Q: Which surface does this nanobody cover on its target, a ChrR-like cupin domain-containing protein from Gammaproteobacteria?

Target: MMTNEAKFHPTAEQLGGFARGTLTAGMNVVVSAHVELCDDCRGKISSLEAEAAAEMLQEIPEARPSNKEFSSMVDSIVNHPQMQLNEQGSDSVTKIHMLEHSVSLPKVLVKVASEGLVWKKLAGGINQASVTLDDQTQCEFLYMKPGSQVPVHKHQGSEVTLVLDGSFSDELGHYKQSDFVVRTASDMHQPASEEGCLCFAVLDSPLTFTKGLARLLNPFIRYRFRRATAAASL

Starting nanobody: EVQLVESGGGLVQTGGSLRLSCTASGSISSFNAMGWYRQVPGTQYELVAGITSDGTLIYEDSVKGRFTISRDNAKNTLYLQMNSLKPEDTGMYYCAGIQLSLKSVSWGQGTQVTVSS

A: It covers a helical patch around target Ala50, Ala53, Met56 and Leu57, plus the following loop, using both CDRs and framework. Numbering is sequential along each chain, not an antibody scheme. All structures and outcomes here are computed, not measured.

Q: What happens in the first trial, with nanobody isoleucine 51 to phenylalanine and isoleucine 98 to leucine?

A: Predicted binding is reduced. In the parent sequence, Ile51 of CDR2 grazes target Leu57, while Ile98 of CDR3 rests on target Ala53, Met56 and Leu57. The variant has no reliable pose, so either replacement could be responsible.

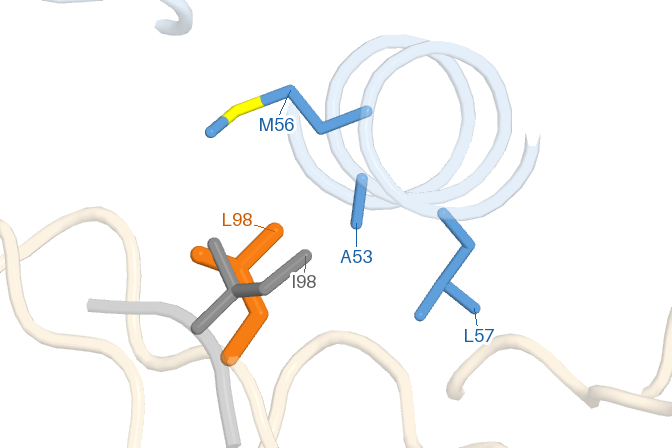
Isoleucine 98 to leucine beside target Ala53, Met56 and Leu57, with the old side chain gray, the new orange and the target blue. These views use one predicted model apiece and draw its polar contacts as dashes; a bond that most other predictions lack is treated as absent in the text.

Q: What about serine 101 to histidine and valine 105 to isoleucine, in CDR3?

A: This ranks better and becomes the parent sequence. Neither residue at 101 keeps a target contact. Val105 only brushes the target, whereas the longer Ile105 reaches target Phe70, and binder Leu100 gains target Ala53. Added hydrophobic contact is a plausible cause.

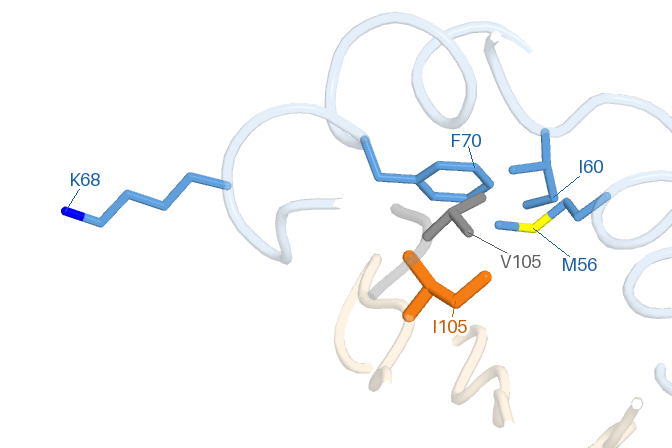
Valine 105 to isoleucine near target Met56 and Phe70.

Q: And isoleucine 58 to glycine with histidine 101 to arginine?

A: The pair is predicted to be deleterious. Glycine gives up the CDR2 contact with target Ala54, and binder Asp54 loses target Ala50. Arg101 merely skims target Gln84 and Leu85, probably too little to compensate.

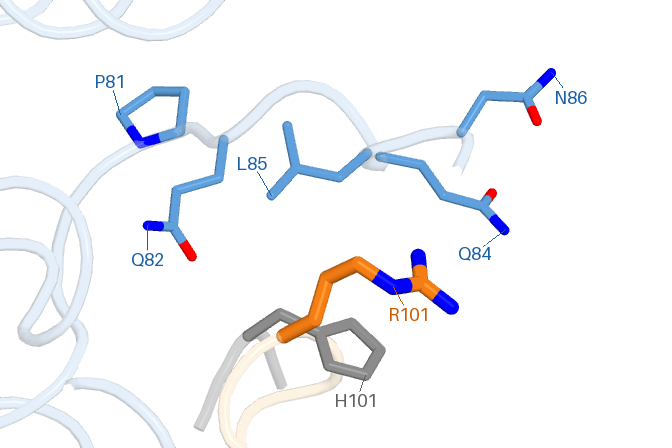
Histidine 101 to arginine near target Gln84 and Leu85.

Q: How do aspartate 54 to histidine and leucine 100 to tryptophan fare?

A: Predicted binding is essentially unchanged, so the parent sequence stays. His54 trades target Ala50 for Ser46 and Ser47. Trp100 keeps leucine's partners, target Glu49, Ala52 and Ala53, adds Arg20, Met56 and Val74, and hydrogen-bonds to the Ala19 backbone. These gains leave the tie unexplained.

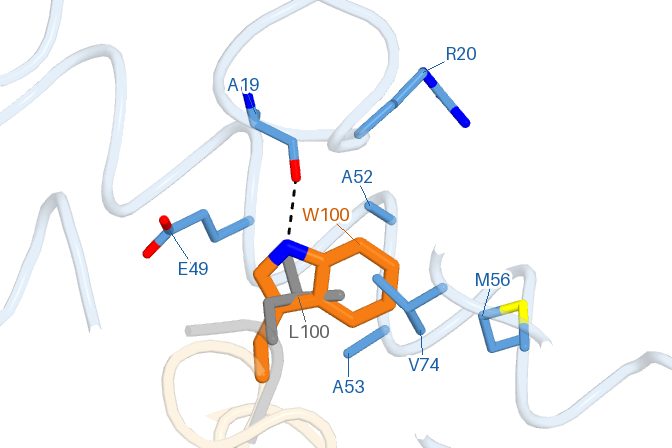
Leucine 100 to tryptophan among target Ala19, Glu49 and Met56.

Q: What of asparagine 32 to aspartate, threonine 52 to isoleucine and histidine 101 to glutamate?

A: They rank far worse, with no dependable pose. In the parent sequence, Thr52 lies against target Ala50 and Ala54, and Asn32 of CDR1 is near target Glu49. Aspartate might repel that glutamate, but no replacement is isolated.

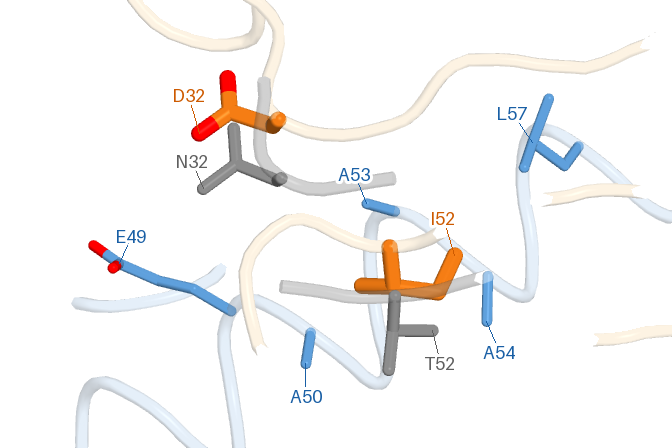
Threonine 52 to isoleucine and asparagine 32 to aspartate near target Glu49, Ala50 and Ala54.

Q: Suppose histidine 101 to glutamate comes with lysine 103 to leucine?

A: Predicted binding is greatly reduced, and the pose is uncertain. Lys103 touches target Val74 in the parent sequence. Both replacements make CDR3 more negative, which may suit this acidic helix poorly.

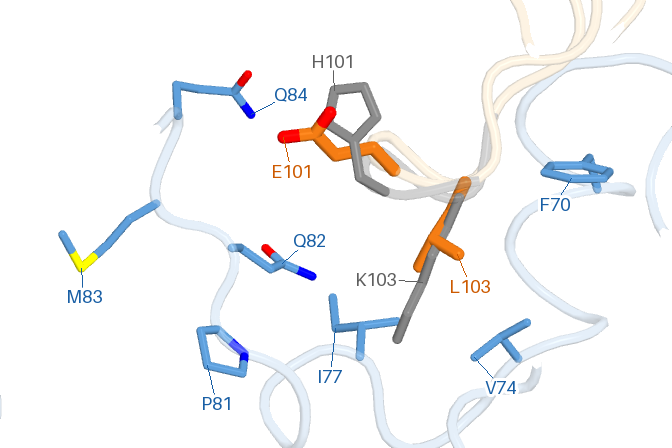
Lysine 103 to leucine and histidine 101 to glutamate near target Val74 and Gln82.

Q: And alanine 33 to tyrosine with lysine 103 to phenylalanine?

A: This is predicted to be strongly deleterious, and no convincing pose emerges. Ala33 of CDR1 fits against target Ala53 and Leu57, where a ring may lack room. The lysine beside target Val74 also goes, so the cause is unresolved.

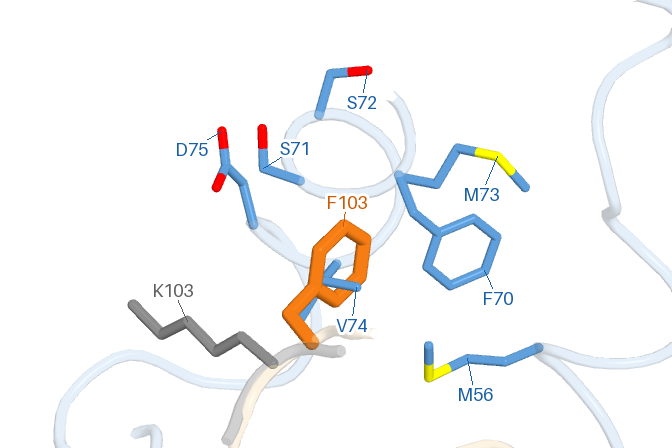
Lysine 103 to phenylalanine, overlaid on the parent pose near target Phe70 and Val74.

Q: What follows from threonine 52 to phenylalanine and leucine 100 to phenylalanine?

A: The variant ranks far worse and cannot be placed with confidence. Both original residues lie against the helix's alanines. Since position 100 accommodates tryptophan, crowding at 52 seems the likelier cause.

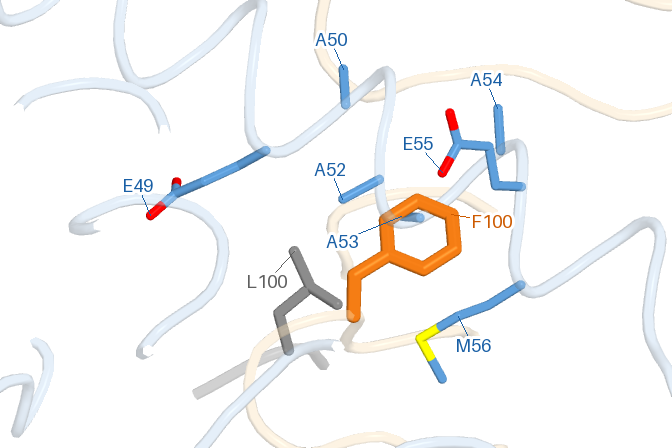
Leucine 100 to phenylalanine, overlaid on the parent pose near target Glu49, Ala52 and Ala53.

Q: How about leucine 100 to valine and histidine 101 to threonine?

A: The pair is predicted to be neutral and is not kept. The shorter Val100 holds target Ala52 and Ala53 but loses Glu49, apparently at little cost. Thr101, like histidine, makes no lasting contact.

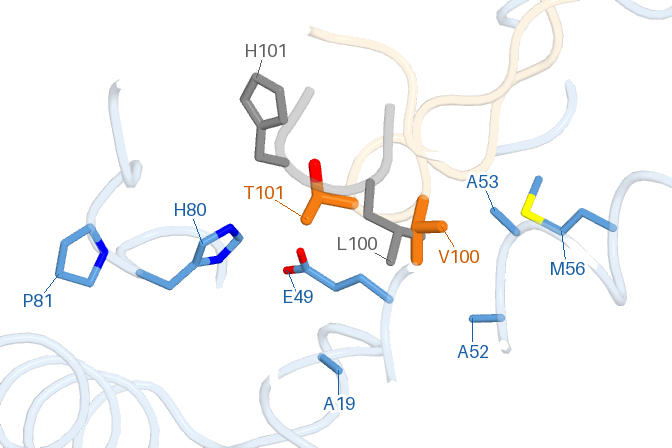
Leucine 100 to valine and histidine 101 to threonine near target Ala52, Ala53 and His80.

Q: And glycine 35 to alanine with histidine 101 to tyrosine?

A: Predicted binding is reduced. Ala35 presses on target Leu57, which glycine hardly touches. Tyr101 gains a backbone hydrogen bond with target His80 and meets Gln82 and Met83. The new contacts do not explain the decline, though even a methyl group might crowd Leu57.

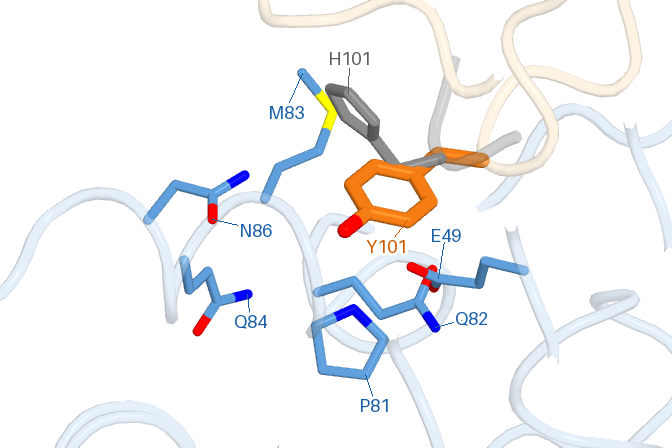
Histidine 101 to tyrosine near target Gln82 and Met83.

Q: What do asparagine 32 to arginine and leucine 100 to histidine do?

A: They rank worse. Arg32 turns a glancing contact with target Glu49 into a salt bridge, but the pose shifts, and His100 leaves the helix to hydrogen-bond with target Asn79. Losing leucine's hydrophobic fit may outweigh the charge pair.

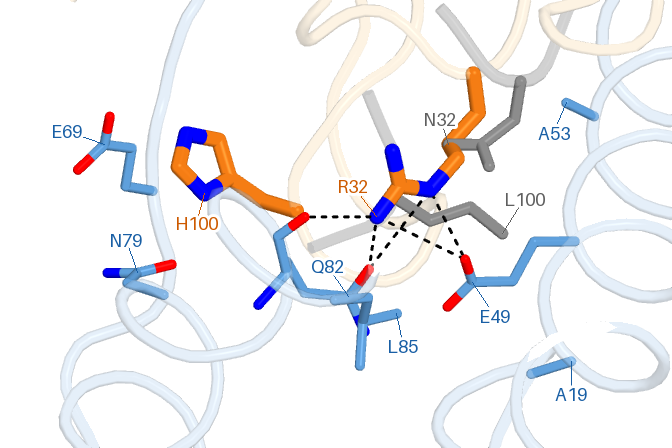
Leucine 100 to histidine and asparagine 32 to arginine near target Glu49 and Asn79.

Q: And threonine 52 to leucine with leucine 100 to tyrosine?

A: This is predicted to be deleterious. Leu52 keeps threonine's partners, target Ala50 and Ala54. Tyr100 exchanges target Ala53 for Met56 and Met73, while binder Asp54 loses target Ala50. The extra bulk may loosen CDR2's fit.

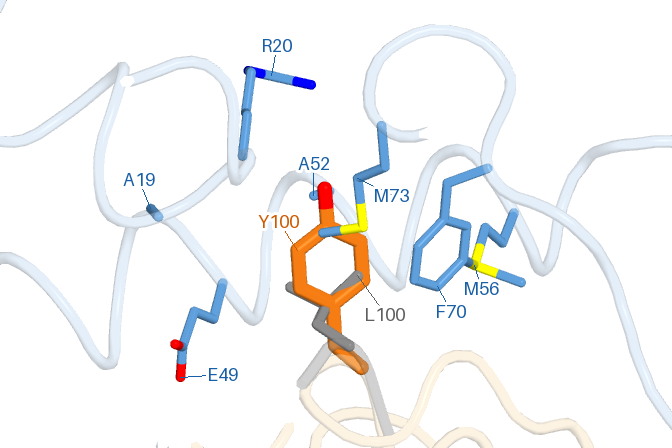
Leucine 100 to tyrosine near target Glu49, Met56 and Met73.

Q: What about glycine 35 to aspartate and histidine 101 to phenylalanine?

A: Predicted binding is sharply reduced, with no trustworthy pose. His101 has no steady contact to lose, whereas Gly35 borders target Leu57. Burying a charge beside that leucine would probably be costly.

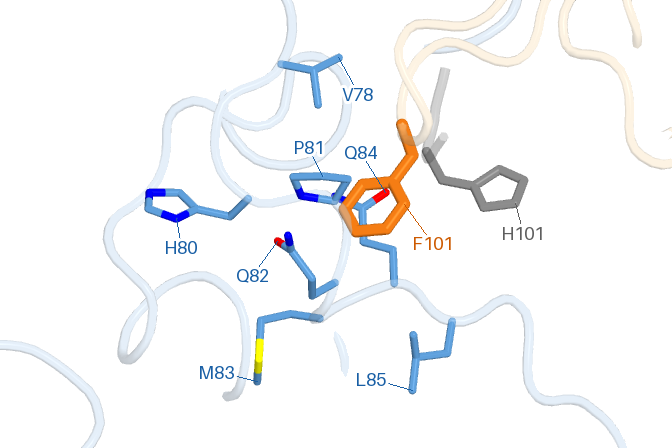
Histidine 101 to phenylalanine, overlaid on the parent pose near target His80 and Gln82.

Q: How do leucine 100 to tryptophan, serine 104 to histidine and serine 106 to phenylalanine fare?

A: They are predicted to be beneficial and together form the new parent sequence. Trp100 swaps target Ala53 for Met56 and hydrogen-bonds to the target's Ala19 backbone. Where the serines make little or no contact, His104 meets target Pro65 and Phe70, and Phe106 meets target Asn67 and Phe70. The pose shifts, and binder Asp54 loses target Ala50. Rings gathering around Phe70 may help, but the credit cannot be divided.

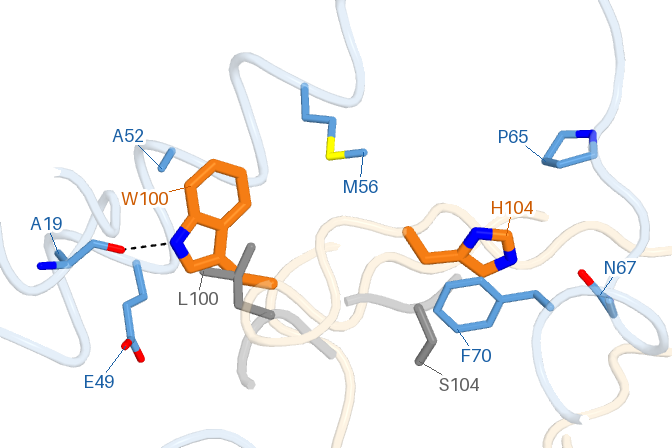
Leucine 100 to tryptophan and serine 104 to histidine near target Ala19, Pro65 and Phe70.

Q: And aspartate 54 to valine with lysine 103 to phenylalanine?

A: The pair ranks worse. Val54 sits more firmly than aspartate, on target Ser46 and Ala50, and binder Asn32 gains target Glu49. Lys103 grazes target Arg20 and Met56, Phe103 only the latter. Contacts explain little here, although the lost positive charge may matter.

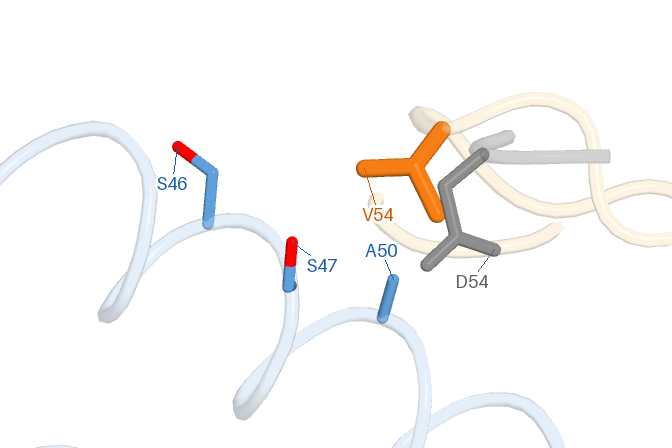
Aspartate 54 to valine near target Ser46, Ser47 and Ala50.

Q: What of glycine 35 to tyrosine and isoleucine 58 to glutamine?

A: They rank far worse, leaving the pose undetermined. Tyrosine probably cannot fit where glycine borders target Leu57, and glutamine replaces a hydrophobic side chain resting on target Ala54 and Gln58.

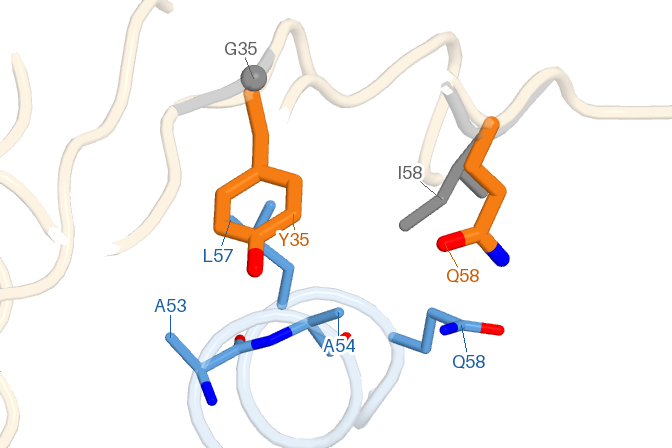
Isoleucine 58 to glutamine and glycine 35 to tyrosine, overlaid on the parent pose near target Ala54, Leu57 and Gln58.

Q: And isoleucine 98 to valine with lysine 103 to arginine?

A: Predicted binding is improved, and both are kept. Val98 retains target Ala53 and Leu57 but releases Met56, while binder Ile105 gains target Leu57. Arg103 hydrogen-bonds to the backbone of target Arg20, which lysine only brushes. Snugger packing and arginine's reach may both contribute.

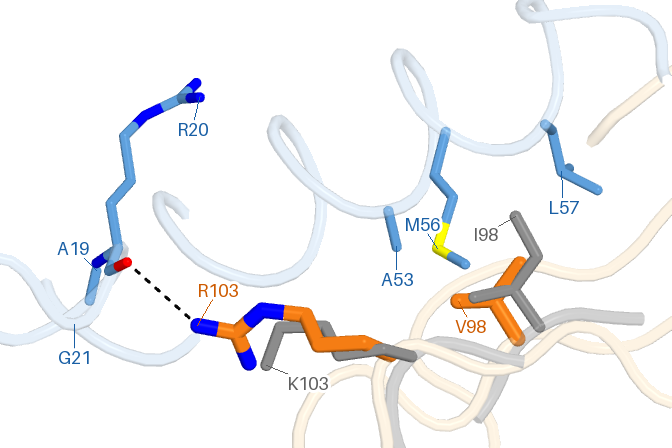
Isoleucine 98 to valine and lysine 103 to arginine near target Arg20, Ala53 and Leu57.

Q: Which design is best overall?

A: That last one, which ranks far better than the start, with a moderately confident predicted interface. It carries Val98, Trp100, His101, Arg103, His104, Ile105 and Phe106, all in CDR3.

Final nanobody: EVQLVESGGGLVQTGGSLRLSCTASGSISSFNAMGWYRQVPGTQYELVAGITSDGTLIYEDSVKGRFTISRDNAKNTLYLQMNSLKPEDTGMYYCAGVQWHLRHIFWGQGTQVTVSS

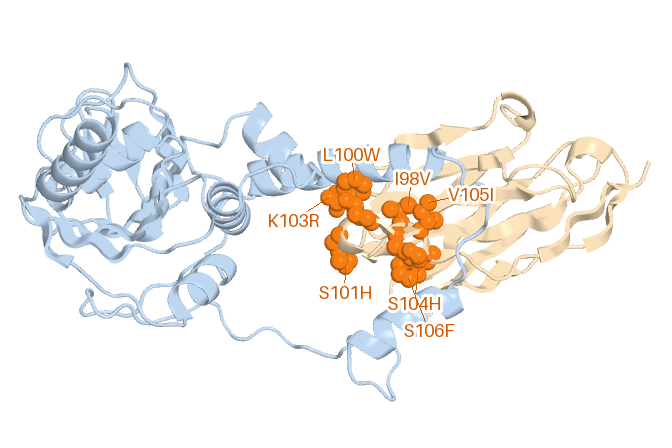
The final complex, with the target pale blue, the binder pale orange and side chains that differ from the start as orange spheres.

Q: What does this target want from a binder?

A: The predictions favor hydrophobic cover for target Ala53, Met56 and Leu57, supplied by binder Ala33, Leu47, Val98 and Ile105. They favor rings at binder 104 and 106 against target Phe70, and hydrogen-bond donors, Trp100 and Arg103, for the backbone of target Ala19 and Arg20. In the framework, Tyr37 bonds to the target's Leu57 backbone, while Tyr45 and Trp107 hold the loop around target Arg64.

Replacements always come in combination, so the cautions are tentative. The predictions disfavor enlarging binder Ala33, Gly35 or Thr52, losing the hydrophobic Ile58, placing glutamate at 101, or removing the positive charge at 103.